Redesigning a minibinder against a RimI-like acetylase

The target is the ribosomal protein S18 acetylase RimI-like enzyme from Formosa.

Target sequence: MIKQLDCKQLEESIKIHILFQLSYTVEAERIGCKDFPPLKRTIDDYNNSSSLFYGFFENNALAGIIEIQVSEELTDIHSLVVNPKYFRCGIAKQLVNHVLETHPSACTIVETALLNTPATHLYKSLGFMEEKQFNSAEGIQKIQFKRCNKA

Starting binder: NSSDSEREERMRMLRRLMKEHEEEMREYAEELEEDGDEEDEKEFERFEETYEEVMEYLRGKMKAIEEEEEQQ

The predicted pose of the binder on its target:
């Protein structure tokens, strides 16, 4: 059900692009942002990415993706998207848990728009704590969450 | 030569991807006609815009391969 995607394959990068566009278009509408930076990524940007991508598959359909960068000290969740058609199926939670289980770095961080209430609620429910709030270069209010493993 | 074979393989892959995406769009449109509601129609419009962007990208890649062939 959850599989690692190979963004070096053009077919995979196209699927990633499509889902990111669909999900981020809805997020941009929610937060009222016309010039939303995640929507500017291209198929070639995914194809050349050094990130790890995991896909959640529902009946062979790609329903969600989580994008991460990993070291022993830190897992950085760069993106978490769910096809709007599947919003109430707990897919985002399952993807985050998969990352936490398979990449047990000392800490995991994620940033999201402060106004993205579903995302902020999700991370709090998974034991992430607010680390800081800030404004992006584009003027979007953002919040960083952090979750660390116990020593 | 191996360069021509590589271009042919890339072209075949691009044509396959275009056909697959056309089929996905057709299937979505059929599903909407059967039981779609207003929210499904909004989701289809967003998907259609992204689908058209992907098709334009693929056509651009095909044109670039054709230009490589003409220069050789």
């Amino acid at each position: 059900m959850i599989k690692q995607l190979d963004c070096k394959q053009l077919e995979e990068s196209i699927k990633i692009h499509i889902l990111f566009q669909l999900s981020y278009t809805v997020e941009a509408e929610r937060i009222g942002c016309k010039d939303f930076p995640p929507l500017k990524r291209t198929i070639d940007d995914y194809n050349n990415s050094s990130s790890l991508f995991y896909g959640f598959f529902e009946n062979n359909a790609l329903a969600g993706i989580i994008e991460i960068q990993v070291s022993e000290e830190l897992t950085d969740i760069h993106s978490l998207v769910v096809n709007p058609k599947y919003f109430r199926c707990g897919i985002a939670k399952q993807l985050v848990n998969h990352v936490l289980e398979t990449h047990p770095s000392a800490c995991t961080i994620v940033e999201t728009a402060l106004l993205n209430t579903p995302a902020t609620h999700l991370y709090k429910s998974l034991g992430f704590m607010e680390e800081k709030q800030f404004n992006s270069a584009e003027g979007i209010q953002k919040i960083q969450f952090k979750r660390c493993n116990k020593a | 030569n191996s360069s021509d074979s590589e271009r042919e393989e890339r072209m075949r892959m691009l044509r396959r991807l275009m056909k697959e995406h056309e089929e996905e769009m057709r299937e979505y449109a059929e599903e909407l006609e059967e039981d779609g509601d207003e929210e499904d129609e909004k989701e289809f419009e967003r998907f259609e815009e992204t689908y058209e962007e992907v098709m334009e990208y693929l056509r651009g890649k095909m044109k670039a391969i054709e230009e490589e062939e003409e220069q050789q």

Every structure and binding outcome here comes from computation, not measurement.

Q: Would you expect D35->S/E43->Y/T50->I/E53->D to help the binder engage? Binder T50 rests on target I18 and Q21, E43 and E53 only graze the target, and D35 has no steady partner.

A: Yes, it should help, and this mutant becomes the baseline. I50 adds target L22, while Y43 meets target L22 and P84 and hydrogen-bonds to N83. Binder R46 trades its salt bridge with target E29 for hydrogen bonds to Q21 and T25. Covering hydrophobic L22 plausibly contributes, though no substitution is isolated.

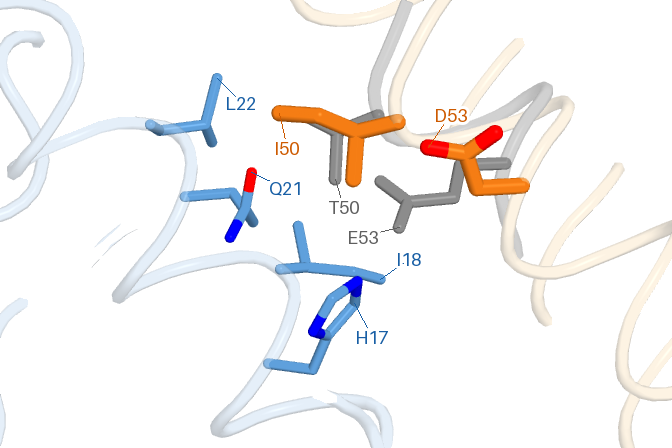
T50->I/E53->D by target H17, I18, Q21 and L22, with old side chains gray, new ones orange and target residues blue. Here and below, any dashes link polar atoms that lie close in one sampled model; the text counts only contacts that most of the models share.

Q: Can E20->R/E31->Y/I50->N/V54->L out-bind the baseline? Binder E20 sits near like-charged target E11, E31 pairs with target K85, and I50 and V54 share target I18.

A: No, it is predicted to fall far short, with no reliable placement. Polar asparagine and bulkier leucine may suit this hydrophobic patch poorly.

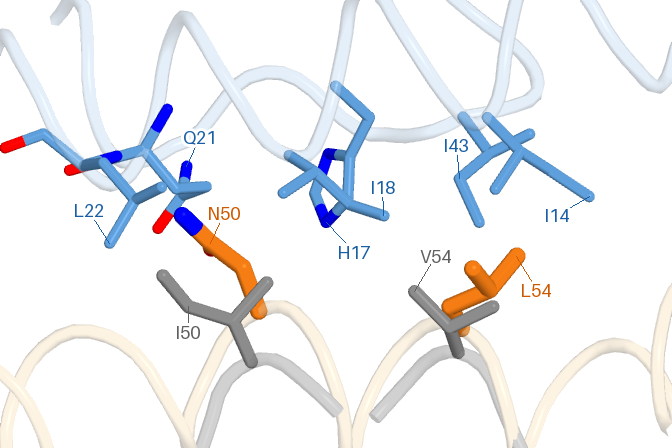
I50->N/V54->L, overlaid on the baseline's pose, by target I14, I18 and L22.

Q: Is complex formation favored by R16->A/L17->T/Y43->F/R46->E? Binder R16 and L17 contact target E11, Y43 hydrogen-bonds to target N83, and R46 to target Q21 and T25.

A: It is disfavored in the prediction. A16 loses a salt bridge, T17 only brushes target I14, and F43 still packs but cannot make tyrosine's hydrogen bond. E46 faces target E29, probably adding repulsion.

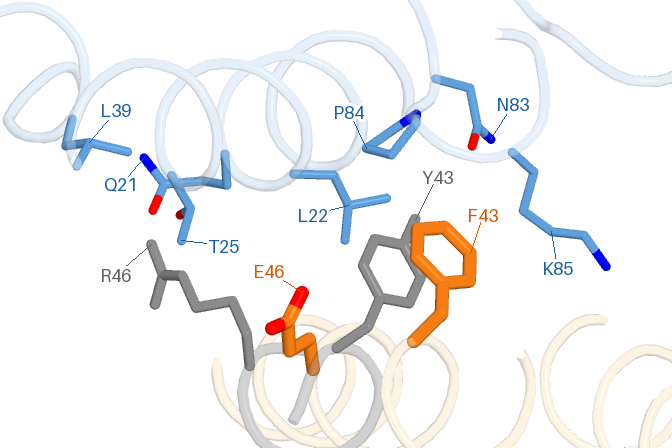
Y43->F/R46->E by target Q21, L22, T25 and N83.

Q: Does E8->L/E20->L/E41->R/Y57->H strengthen the binder's hold? Binder E8 and E41 lack steady partners, E20 neighbors target E11, and Y57 covers target L10 and I43 and hydrogen-bonds to D44.

A: No, predicted binding stays roughly where it was, and the baseline stands. H57 keeps only target I43, and binder E31 loses its salt bridge. New packing on target L10 and I14, plus less repulsion at E11, may compensate.

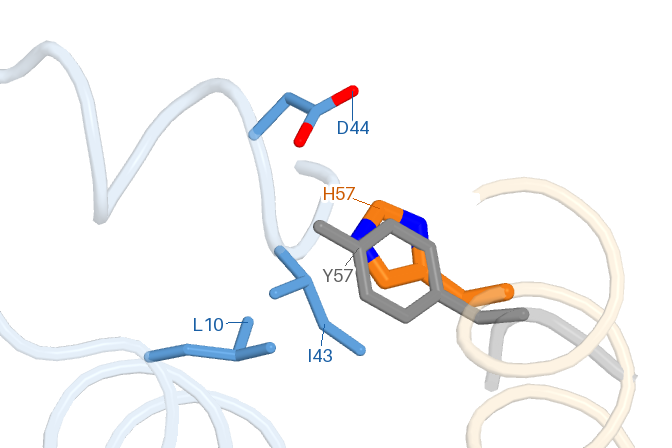
Y57->H by target L10, I43 and D44.

Q: Would you expect E24->W/Y28->W/V54->H/L58->Y to help? Binder E24 and Y28 make no lasting contact, V54 lies against target I14 and I18, and L58 grazes I14.

A: No, it should greatly hinder engagement. W24 and Y58 gain packing and H54 hydrogen-bonds to target H17, but binder I50 loses target I18. The added bulk may disturb the existing fit.

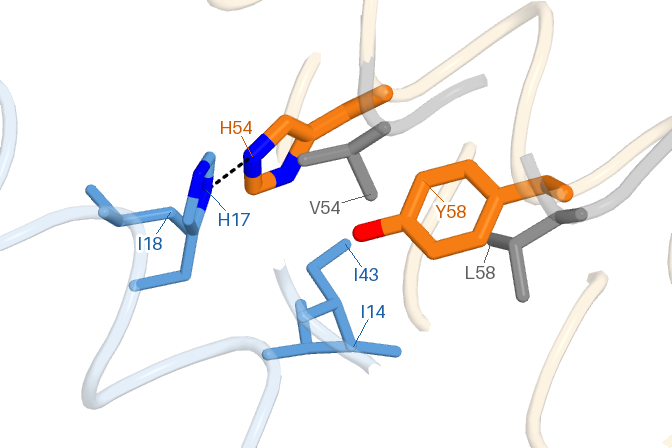
V54->H/L58->Y by target I14, H17, I18 and I43.

Q: Can L17->K/Y43->Q/F47->I/I50->Y out-bind the baseline? Binder L17 touches target L10 and E11, while Y43, F47 and I50 surround target L22.

A: No, it falls far short in the model, which finds no convincing complex. Reshaping so much of the cover over target L22 probably spoils the fit.

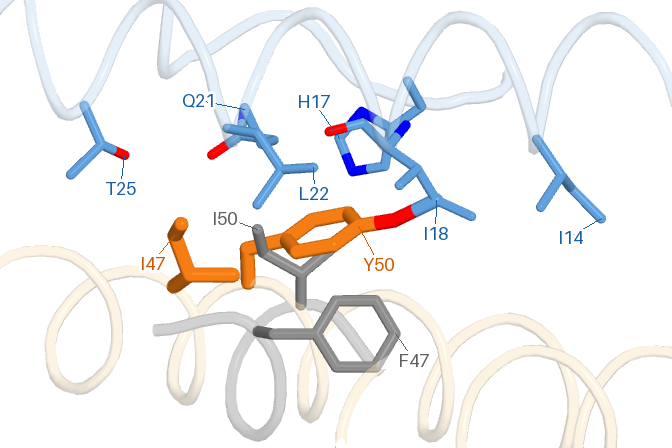
F47->I/I50->Y by target I18, Q21 and L22.

Q: Is complex formation favored by M13->E/E20->M/M25->L/E48->R? Binder M13 skims target L10, E20 lies near target E11, and M25 and E48 have no steady partners.

A: It is predicted to be favored, making this the new baseline. M20 packs against target E11, binder H21 meets target I14, and binder Y51 meets target I18, although binder E31 loses its salt bridge. E13 brings its own negative charge near E11, so better packing seems a likelier explanation than charge relief alone.

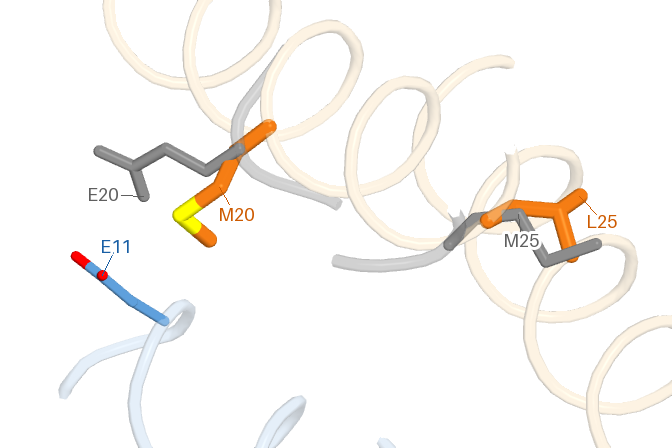
E20->M/M25->L with target E11.

Q: Does R16->W/I50->Q/V54->I/Y57->L strengthen the hold? Binder R16 pairs with target E11, I50 and V54 flank target I18, and Y57 hydrogen-bonds to target D44.

A: No, predicted binding gets much weaker, and the pose is uncertain. Tryptophan cannot form the salt bridge, leucine cannot form the hydrogen bond, and glutamine is less hydrophobic than isoleucine; any of these could matter.

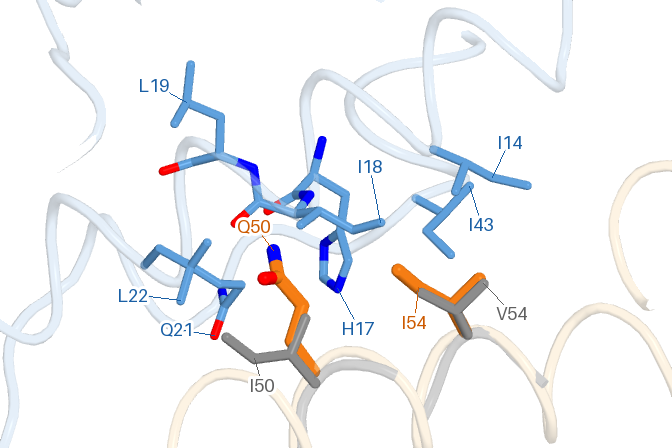
I50->Q/V54->I, overlaid on the baseline's pose, by target I14, I18 and L22.

Q: Would you expect M18->A/S35->V/E45->A/E49->P to help? None of these binder residues steadily touches the target.

A: Yes, it should help, and it becomes the baseline. The new residues make no steady contact either. Elsewhere, binder D40 pairs with target K85 and Y43 settles against target N83 and K85, while R46 loses its hydrogen bonds. Proline may bend the second helix, but the contacts do not establish a cause.

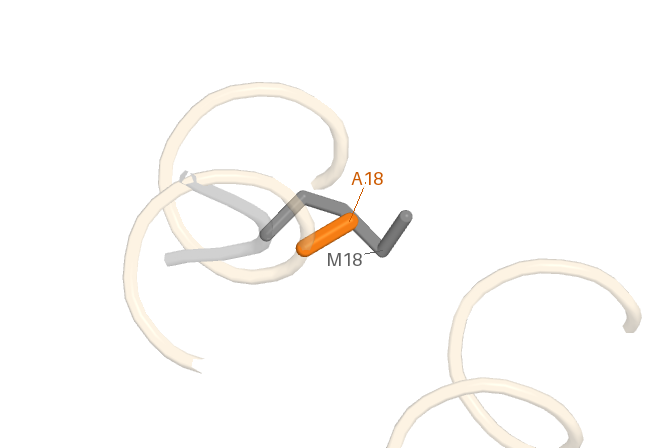
M18->A, with no target residue close enough to draw.

Q: Can L14->I/L17->F/D40->E/Y43->H out-bind the baseline? Binder L14 grazes target L10, L17 touches target L10 and E11, D40 pairs with target K85, and Y43 spans target L22 and the N83 to K85 loop.

A: No, it is expected to fall far short. F17 and E40 preserve their partners, but H43 keeps only target K85, and binder M20 and L58 lose their packing. Histidine may be too small to span helix and loop.

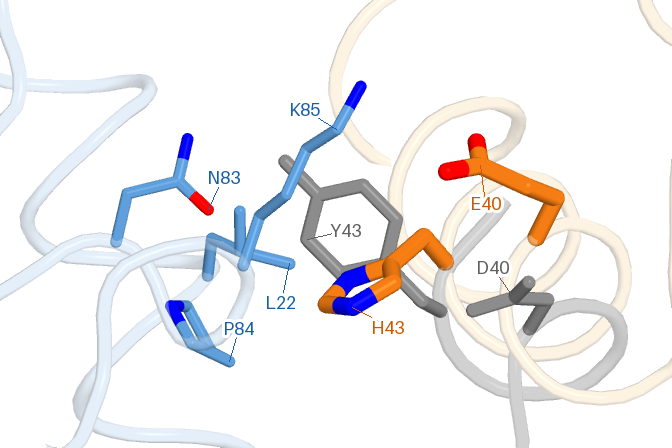
D40->E/Y43->H by target L22, N83, P84 and K85.

Q: Is complex formation favored by R46->H/I50->V/Y51->D/L58->F? Binder R46 now touches target L22 and V26 and pairs with E29. Binder I50 and Y51 contact target I18, and L58 contacts target I14.

A: It is strongly disfavored in the model, with no dependable pose. Trimming I50 and placing an acid beside hydrophobic target I18 are plausible costs, as is removing arginine's charge.

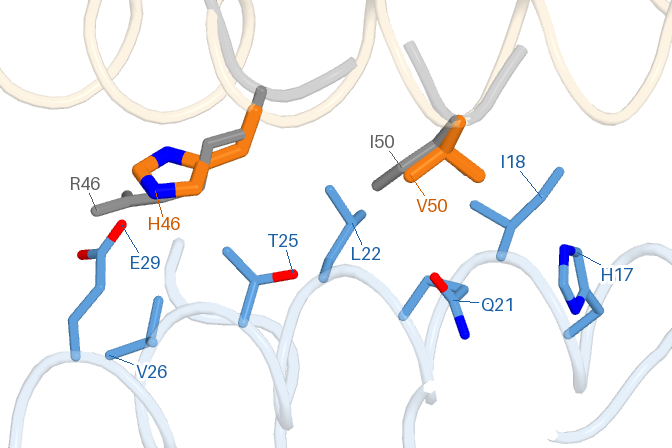
R46->H/I50->V by target I18, L22, V26 and E29.

Q: Does M20->F/Y43->F/R46->Q/V54->I strengthen the hold? Binder M20 touches target E11, Y43 bonds to target N83, R46 pairs with target E29, and V54 meets target I14 and I18.

A: No, computed binding gets much weaker. I54 adds target H17, but F20 loses contact, F43 leaves target N83 and P84, and Q46 merely brushes target L22. Binder D40 also loses its salt bridge, suggesting that these polar links help seat the helix.

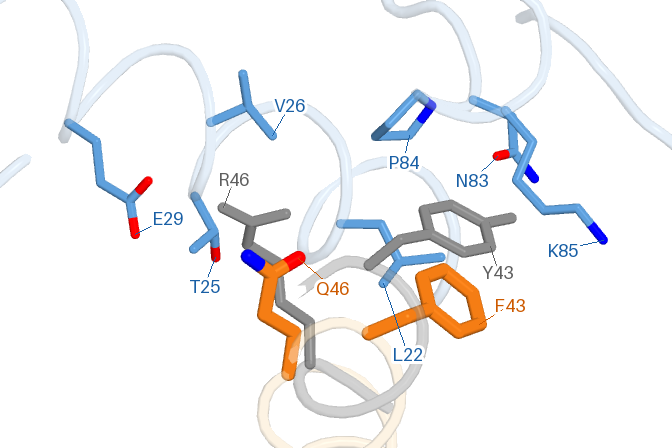
Y43->F/R46->Q by target L22, E29, N83 and K85.

Q: Would you expect M20->F/R46->H/F47->Y/L58->P to help? In order, the old residues contact target E11, E29, L22 and I14.

A: No, it should severely hinder engagement, and no trustworthy pose emerges. Proline could distort a contacting stretch of helix, and histidine is probably a poor partner for target E29.

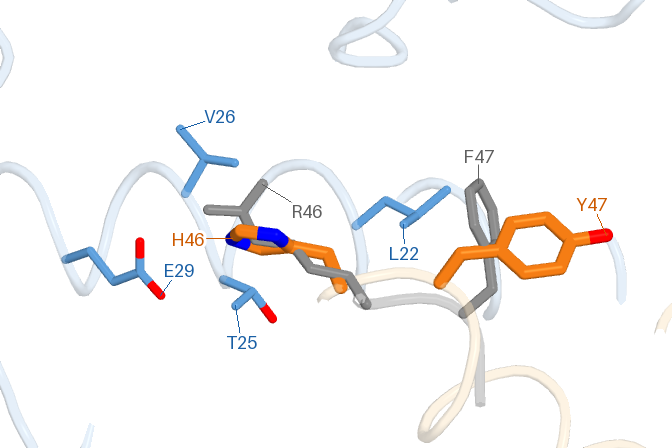
R46->H/F47->Y by target L22, T25, V26 and E29.

Q: Can Y43->F/I50->K/V54->L/L58->N out-bind the baseline? Binder Y43 hydrogen-bonds to target N83, while I50, V54 and L58 run along target L22, I18 and I14.

A: No, it is predicted to fall far short, without a settled placement. Burying lysine and asparagine against this nonpolar ridge is likely costly.

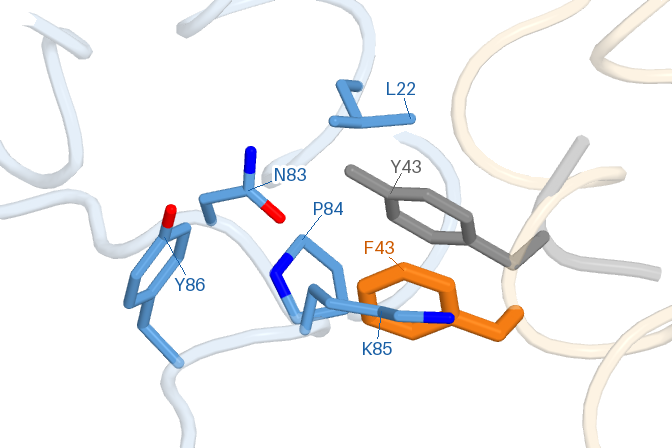
Y43->F, overlaid on the baseline's pose, by target L22, N83, P84 and K85.

Q: Is complex formation favored by E13->D/D40->I/I50->L/Y57->D? Binder E13 neighbors target E11, D40 pairs with target K85, I50 covers target I18, Q21 and L22, and Y57 bonds to target D44.

A: It is strongly disfavored in the prediction, which cannot place the binder reliably. D57 may repel target D44, I40 cannot form a salt bridge, and leucine's different branching may fit less well.

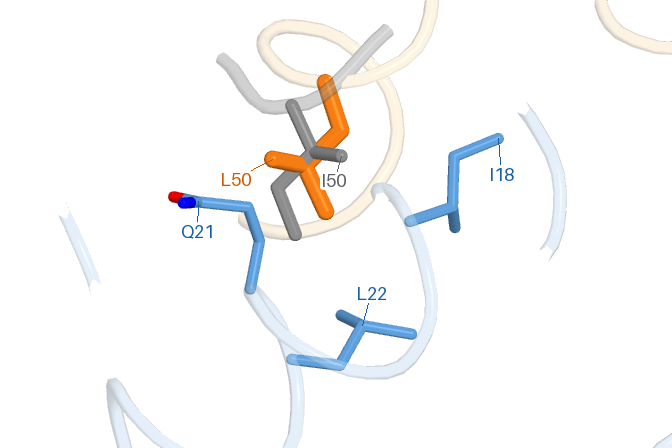
I50->L by target I18, Q21 and L22.

Q: Does R16->K/M20->K/Y51->K/L58->M strengthen the hold? Binder R16 and M20 contact target E11, Y51 touches target I18, and L58 touches target I14.

A: No, modelled binding gets much weaker. K20 takes over the salt bridge to target E11 but approaches target K15, K51 hardly reaches target I18, and binder D40 loses target K85. Repulsion and lost contacts may outweigh the gains, which include a hydrogen bond from binder Y28 to target K85.

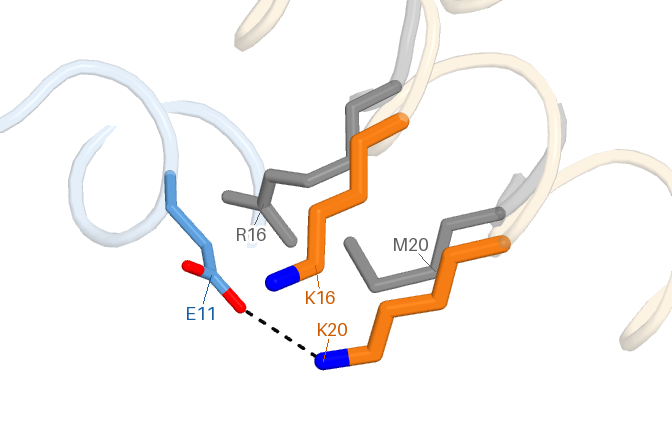
R16->K/M20->K by target E11.

Q: Would you expect L17->F/H21->N/F44->M/R46->Y to help? Binder L17 touches target L10 and E11, H21 meets target I14, F44 skims target K85, and R46 pairs with target E29.

A: No, it should greatly hinder engagement. F17 adds target I14, Y46 packs broadly and hydrogen-bonds to target E29, and binder K42 pairs with E29. However, N21 leaves target I14, and binder D40 and Y43 lose loop contacts. These mixed changes do not readily explain so large a drop.

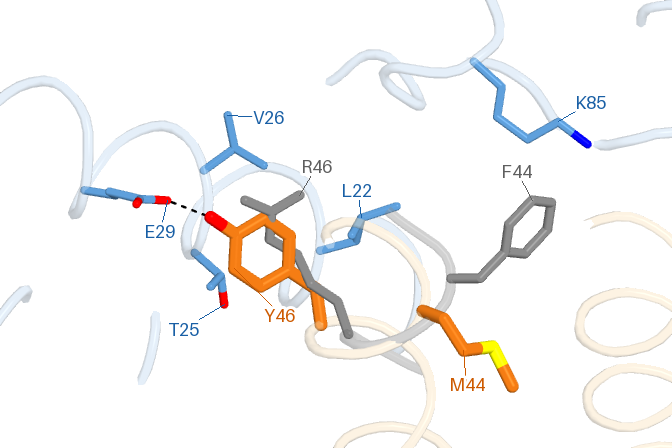
F44->M/R46->Y by target L22, V26, E29 and K85.

The best design combines D35->S/E43->Y/T50->I/E53->D, then M13->E/E20->M/M25->L/E48->R, then M18->A/S35->V/E45->A/E49->P. It is predicted to bind far better than the start, with a confidently modelled interface.

Final binder: NSSDSEREERMRELRRLAKMHEEELREYAEELEEVGDEEDEKYFARFRPIYEDVMEYLRGKMKAIEEEEEQQ

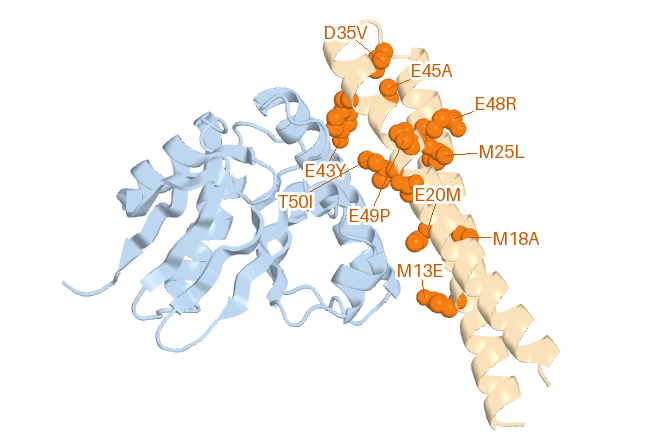
The final complex, with the target pale blue, the binder pale orange and side chains that differ from the start as orange spheres.

The predictions favor a binder that covers the target's hydrophobic ridge of I14, I18 and L22 with closely fitting nonpolar and aromatic side chains: F47, I50, Y51, V54 and L58 on the second helix. Every mutant replacing I50 or V54 fares far worse, even with similar residues, although other substitutions always come along. On the binder's first helix, L17, M20 and H21 extend the packing over target L10, E11 and I14.

Around that ridge, the predictions favor tyrosines that both pack and hydrogen-bond, binder Y43 at target N83 and Y57 at target D44, though one mutant with H57 ties. They also favor opposite charges: binder R16 with target E11, D40 with target K85, R46 with target E29, and K61 with target D44.

The models argue against charged, strongly polar or oversized replacements along the ridge, and against acids facing target E29 or D44. Extra contacts are no guarantee of a better design, while substitutions outside the interface can improve predicted binding.